Nanobody variants against a self-protective colicin-like immunity protein from Geobacteraceae

Target sequence: MELFEKLRAVALQQNLDNEFPSWLLAEVMTIADEPDLYEEKVHLIELLIDQIDNFDPYAGTGCFDTSVGAETIQSTIRRVLN

Starting nanobody (VHH): EVQLVESGGGLVQPGGSLRLSCAASRFISLYALQYWVRQAPGKGLEWVSEIILSVGLIKYPDSVKGRFTISRDNAKNTLYLQMNSLRPEDTAVYYCAAFDYKLAREYGDPDFDYRGQGTLVTVSS

The two are predicted to dock like this:
Amino acid sequence: MELFEKLRAVALQQNLDNEFPSWLLAEVMTIADEPDLYEEKVHLIELLIDQIDNFDPYAGTGCFDTSVGAETIQSTIRRVLN
Amino acid sequence: EVQLVESGGGLVQPGGSLRLSCAASRFISLYALQYWVRQAPGKGLEWVSEIILSVGLIKYPDSVKGRFTISRDNAKNTLYLQMNSLRPEDTAVYYCAAFDYKLAREYGDPDFDYRGQGTLVTVSS
Repeated sequence: MELFEKLRAVALQQNLDNEFPSWLLAEVMTIADEPDLYEEKVHLIELLIDQIDNFDPYAGTGCFDTSVGAETIQSTIRRVLN
Repeated sequence: EVQLVESGGGLVQPGGSLRLSCAASRFISLYALQYWVRQAPGKGLEWVSEIILSVGLIKYPDSVKGRFTISRDNAKNTLYLQMNSLRPEDTAVYYCAAFDYKLAREYGDPDFDYRGQGTLVTVSS
């Protein structure tokens, strides 16, 4: 519960404040709405939260490899849904 | 098959109003992104509204904010676009669309987004 609430909150915040794509937000909400289905994948959910928290709409333009783009986040989502 | 069918387009004078409807053949997930785009003659696609009902997300570009309202009737499985204070520059074919991963996976569809055939809105004197 608390982990999936954090996932919901960080995705919504990044959509509102940092151009996190609405289509990715929709996929995240599918996961966050069904915590019982994904409770065995806690470390993937923790990774997903961290990636969304570090989302950069301009990934690949920075000096260091700490920024996260939409493709990386989508890949993690697919691992959760798989 | 998942189908979206737009209706409600037509000829209207400047300052007038129209309500577009988008009926879906399957229930669209409450977590899906549903949206309207339009294409004016000879132009590219322009986003005009989006909604994710489950989180109360509704967005409009400045070009239509305050004039257009998106809504959804879950019982009728229908998305609406209320268009008020219409201007000649609003003339376009309007398409409803949905991005629904859950529905696409359930239906075995390799593409996650669905779009209707469009309805023409003409705003002219």

The site on this immunity protein is largely helical. The binder's CDR1 lies against target S22, W23, M29 and D33, its CDR2 meets N15, S22, L25, A26 and M29, and its CDR3 covers W23, E27, T30, E34, R78 and L81. Numbering runs sequentially along each chain, with no antibody scheme. All structures and outcomes here are computed, not measured. Each candidate is built on and compared with the best design so far, called the reference.

1. Y31->W changes a CDR1 tyrosine that rests on target M29 and D33 and hydrogen-bonds to the latter. With tryptophan in place, the nanobody is predicted to bind about as well, and the reference stands. The indole keeps those interactions and also reaches target R8, so one large aromatic donor seems to substitute for the other.

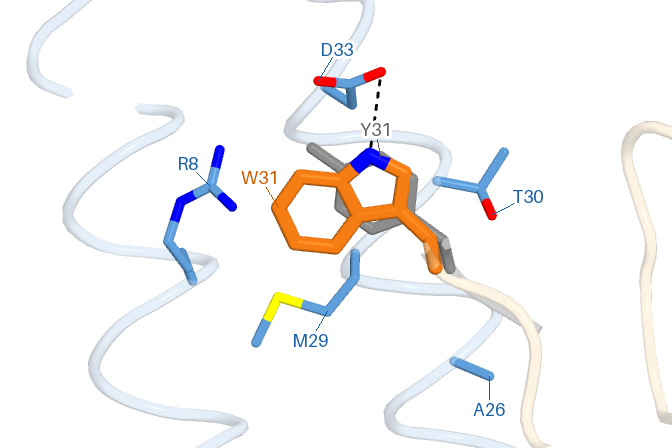
Y31->W is shown with the old side chain in gray, the new one in orange, and target R8, A26, M29, T30 and D33 in blue. Only one of the repeated predictions is pictured each time, with dashes for its possible hydrogen bonds; the text goes by what most predictions agree on, which may be fewer bonds.

2. Y31->S replaces the same tyrosine, taking its ring off target M29 and D33. The computed result is a gain in binding, and this candidate becomes the reference. Serine still touches target M29, while binder S54 in CDR2 now makes the hydrogen bond to target D33. A small residue here probably gives CDR2 room to approach.

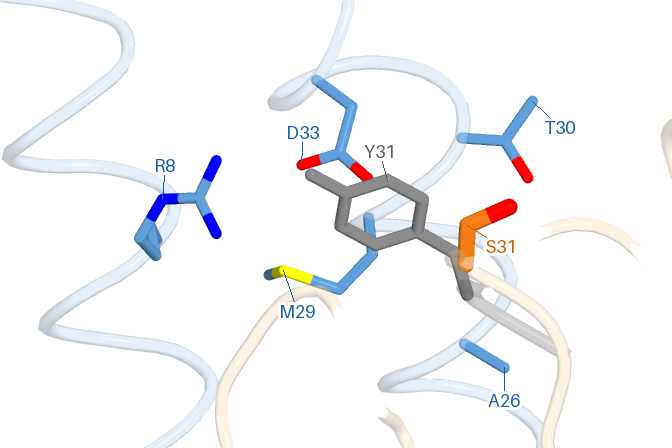
Y31->S is shown with target R8, A26, M29, T30 and D33.

3. V55->H alters a CDR2 valine seated against target L12 and M29. Swap in histidine and the model gives a far weaker binder, with no reliable placement on the target. The imidazole may be too large, too polar or both for this hydrophobic patch.

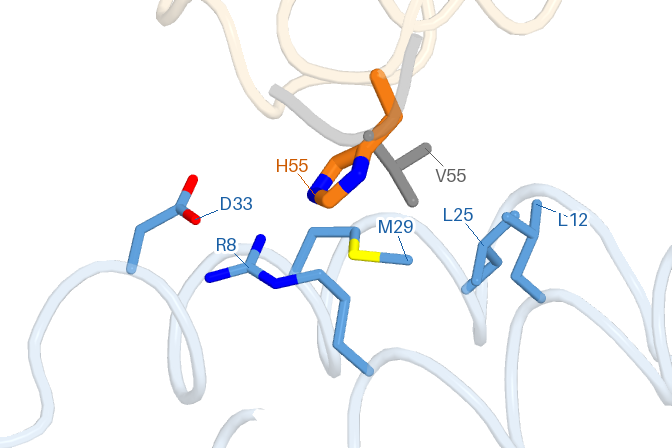
V55->H is shown among target R8, L12, L25, M29 and D33.

4. A32->L enlarges a CDR1 alanine that only grazes target A26. With leucine there, predicted binding is far worse. No convincing complex emerges, so the reason is a guess: the extra bulk may collide with the target helix or distort the binder's own loop.

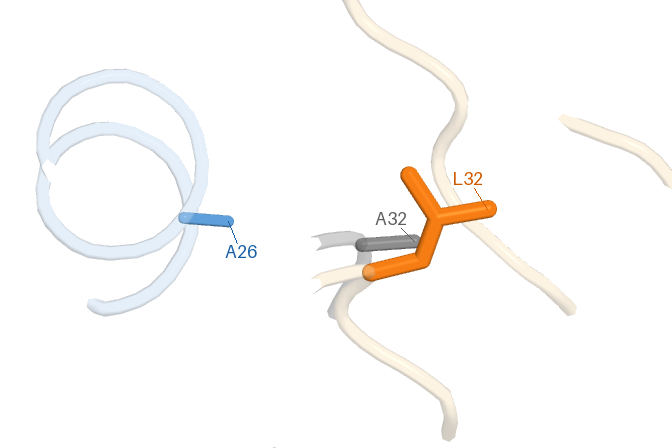
A32->L is shown beside target A26.

5. V55->I adds one carbon to the valine lying on target L12 and M29. The prediction is a loss relative to the reference. Isoleucine keeps target M29 but trades L12 for L25, while binder S31 leaves target M29 and binder S54 loses its hydrogen bond to target D33. Even this modest growth appears to unseat the neighbors.

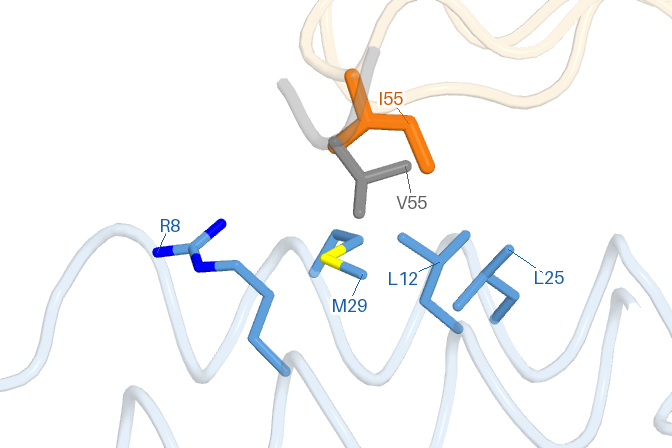
V55->I is shown with target R8, L12, L25 and M29.

6. R105->L replaces a CDR3 arginine that just brushes target L81. The nanobody ends up binding much like the reference in the model, so arginine stays. Leucine does settle against target L81, but this apparently peripheral contact brings no clear benefit.

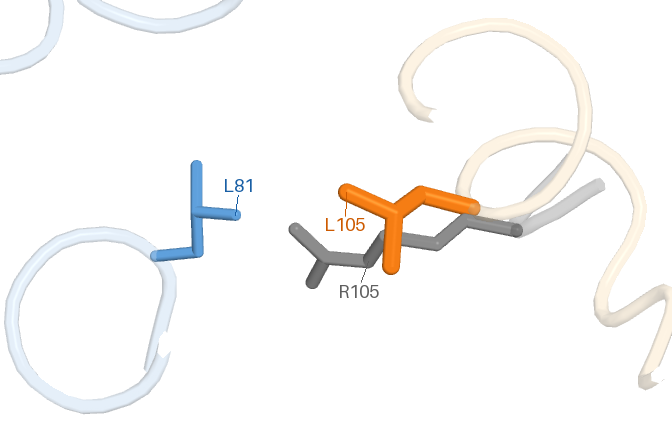
R105->L is shown next to target L81.

7. L57->D changes a CDR2 leucine in light contact with target L12, N15, L16, S22 and L25. With aspartate in place, binding is expected to be far worse, and the binder cannot be positioned with confidence. The leucine may cover a partly hydrophobic surface, where a carboxylate would shed water without finding a countercharge.

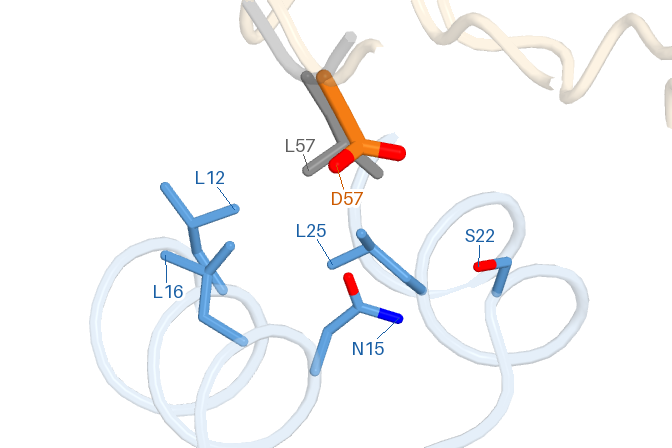
L57->D is shown among target L12, N15, L16, S22 and L25.

8. Y101->L exchanges a CDR3 tyrosine that leans on target R78 and L81. The result is a large predicted gain, and the mutation joins S31 in the reference. Leucine retains both contacts and adds target E27, while binder R105 now lies against target L81. The smaller aliphatic side chain probably fits better between these helical segments, letting the loop settle closer.

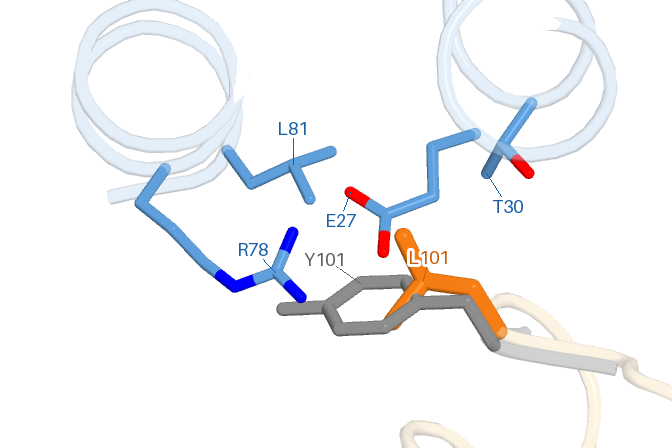
Y101->L is shown with target E27, T30, R78 and L81.

9. F99->Y adds a hydroxyl to the CDR3 ring that sits against target W23 and E27. Swap in tyrosine and the modelled binder is stronger, so this mutation is carried forward too. The ring keeps its packing and the residue gains a hydrogen bond to target E27. That bond is the likely source of the gain, since a carboxylate is a good acceptor for a phenolic hydroxyl.

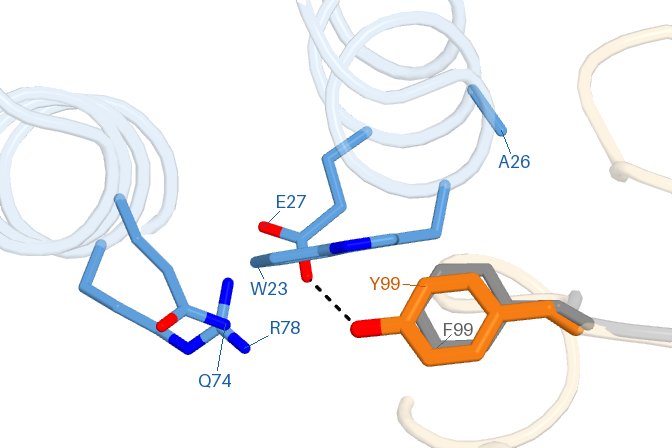
F99->Y is shown with target W23, A26, E27, Q74 and R78.

10. Y99->R replaces that tyrosine, which contacts target W23 and hydrogen-bonds to E27. With arginine in place, predicted binding is far worse. It still touches target W23 and forms a salt bridge with E27, but its charge lies close to target R78, and binder V55 comes off target L12. Repulsion and the missing ring plausibly outweigh the new ion pair.

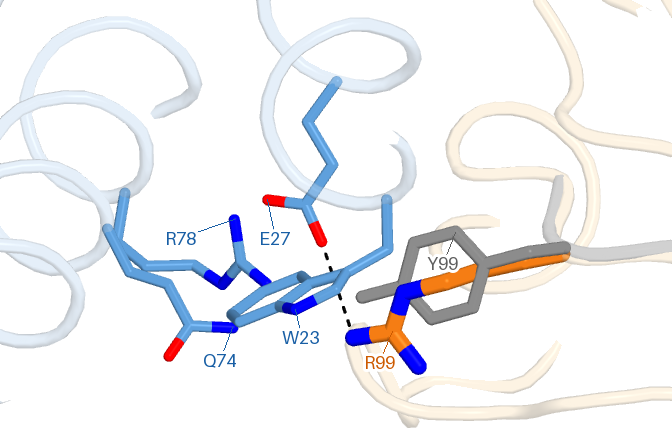
Y99->R is shown among target W23, E27, Q74 and R78.

11. V55->F puts an aromatic ring where valine meets target L12 and M29. The computed outcome is a large loss against the reference. Phenylalanine touches target R8, L12, L25 and M29, so the contacts alone do not explain it. Taken with histidine and isoleucine, it suggests that this position has little tolerance for anything bigger than valine.

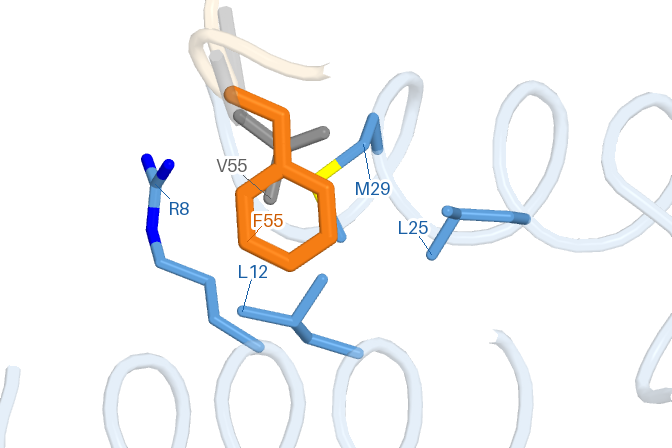
V55->F is shown with target R8, L12, L25 and M29.

12. S31->R lengthens the CDR1 side chain resting on target M29 and gives it a charge. The nanobody ends up a far weaker binder in the prediction. Arginine keeps target M29 and forms a salt bridge with D33, but binder S54 loses its hydrogen bond to that aspartate and binder L101 leaves target R78. Like tyrosine and tryptophan, it seems to claim the aspartate at the expense of CDR2.

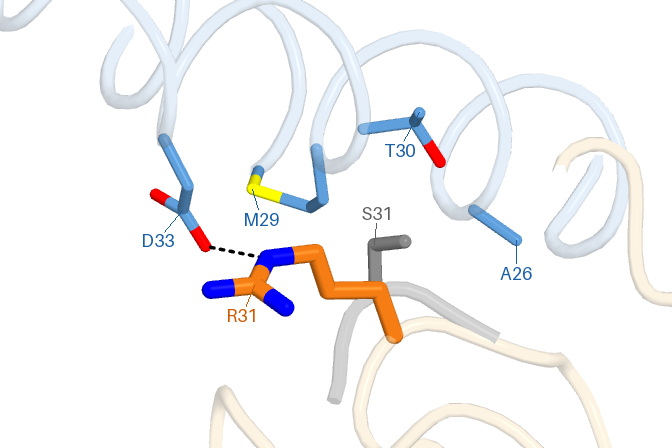
S31->R is shown with target A26, M29, T30 and D33.

13. D111->N neutralizes a CDR3 aspartate that has no persistent contact with the target. With asparagine there, expected binding is about the same, and the reference is unchanged. The amide finds no steady partner on the target either, so this charge probably matters little to the interface.

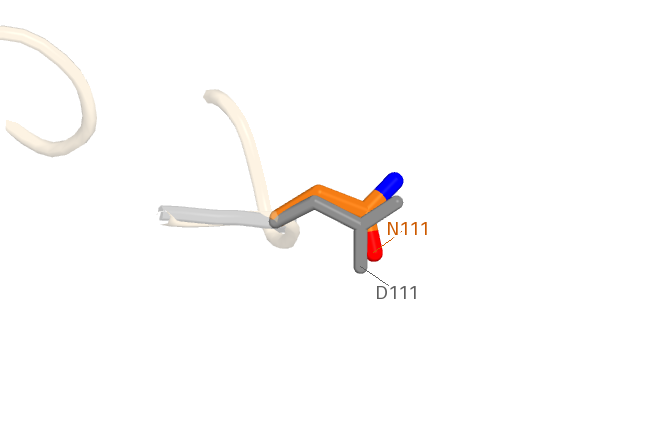
D111->N is shown with no target residue near enough to draw.

14. I52->Y changes the CDR2 isoleucine that lies over target L25 and A26. Modelled binding falls far below the reference, and no trustworthy bound arrangement is found. Packing over an alanine brings a side chain close to the helix backbone, which may leave no room for a tyrosine ring.

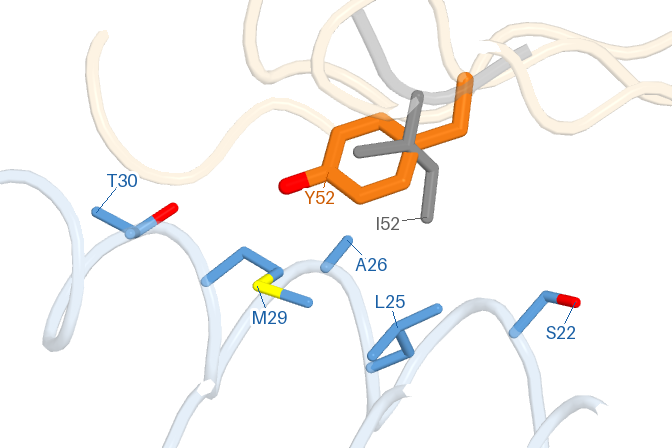
I52->Y is shown among target S22, L25, A26, M29 and T30.

15. R105->I replaces an arginine that, in the current reference, rests on target L81 and hydrogen-bonds to its backbone. Swap in isoleucine and predicted binding is about level, so arginine is kept. Isoleucine preserves the packing without the hydrogen bond, and binder L101 picks up target T30. As with leucine earlier, the position looks tolerant.

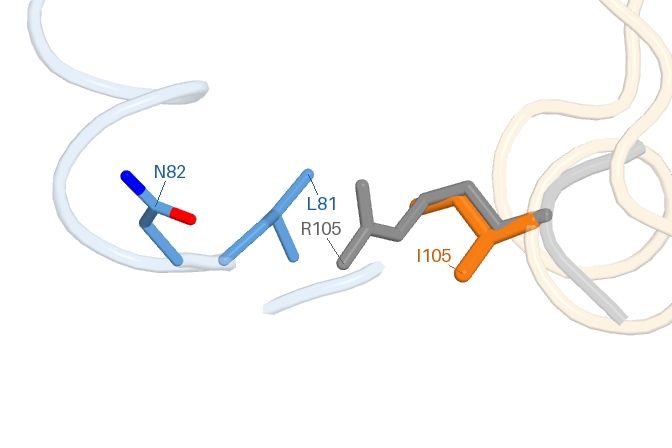
R105->I is shown beside target L81 and N82.

16. L101->D puts a carboxylate where leucine contacts target E27, R78 and L81. With aspartate in place, the nanobody is predicted to bind worse. Of those partners it keeps only target E27, which carries the same charge. Binder R105 also loses its hydrogen bond to the target L81 backbone, although binder S31 gains target T30. Repulsion and lost hydrophobic packing are the likely costs.

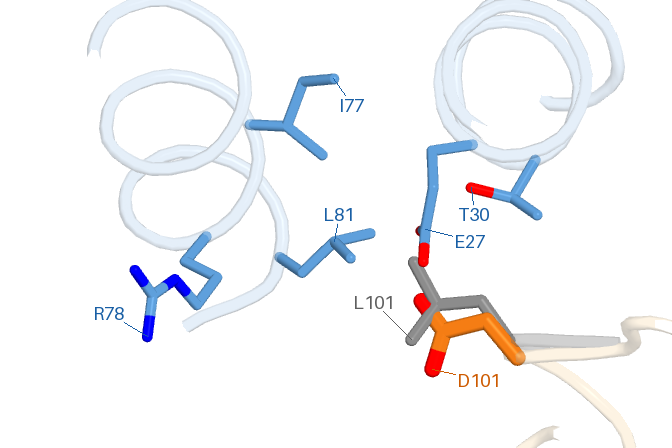
L101->D is shown with target E27, T30, I77, R78 and L81.

17. Y99->G removes the side chain that sits on target W23 and E27 and donates a hydrogen bond to the glutamate. The result is a large predicted loss, with no dependable model of the complex. Glycine presumably leaves a gap and loosens CDR3, in keeping with a need for an aromatic ring here.

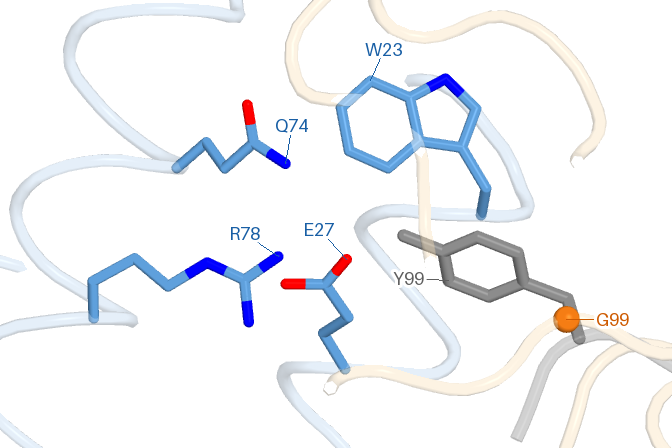
Y99->G is shown with target W23, E27, Q74 and R78.

The best design of the series carries Y31->S/F99->Y/Y101->L. It is predicted to bind far better than the start, and its interface is modelled with confidence.

Final sequence: EVQLVESGGGLVQPGGSLRLSCAASRFISLSALQYWVRQAPGKGLEWVSEIILSVGLIKYPDSVKGRFTISRDNAKNTLYLQMNSLRPEDTAVYYCAAYDLKLAREYGDPDFDYRGQGTLVTVSS

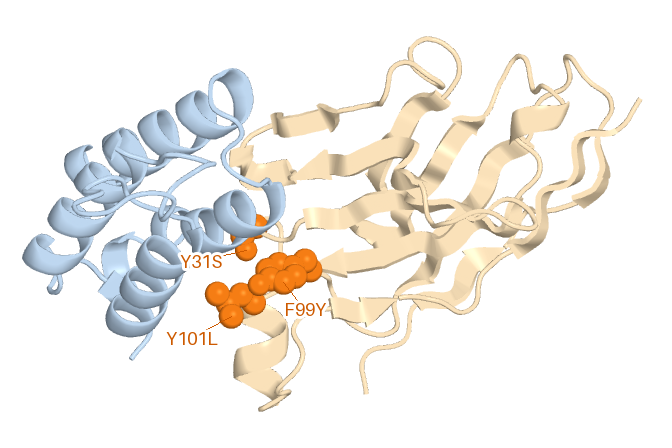
The whole final complex is shown with the target in pale blue, the binder in pale orange, and the side chains that differ from the start as orange spheres.

Against this target, the predictions favor a close fit over added bulk. In CDR3, they favor tyrosine at binder position 99, lying on target W23 and hydrogen-bonding to E27, and leucine at binder position 101, against target E27, R78 and L81. In CDR1, they favor small residues at 31 and 32, with S31 apparently leaving target D33 free for binder S54, whose backbone also bonds to target R8. In CDR2, they favor the aliphatic I52, V55 and L57 over the patch formed by target L12, L25, A26 and M29.

Other contacts complete the modelled interface but remain untested: binder L33 with target S22 and W23, binder E50 with target S22, binder K59 with target N15, binder K102 with target E34, and binder F112 with target R78. Binder positions 105 and 111 tolerate the mutations tried.

On the binder, the predictions argue against larger side chains at 31, 32, 52 and 55, aspartate at 57 or 101, and loss of the ring at 99. They also disfavor arginine at 31 or 99, where a salt bridge to the target forms but comes at the cost of other contacts.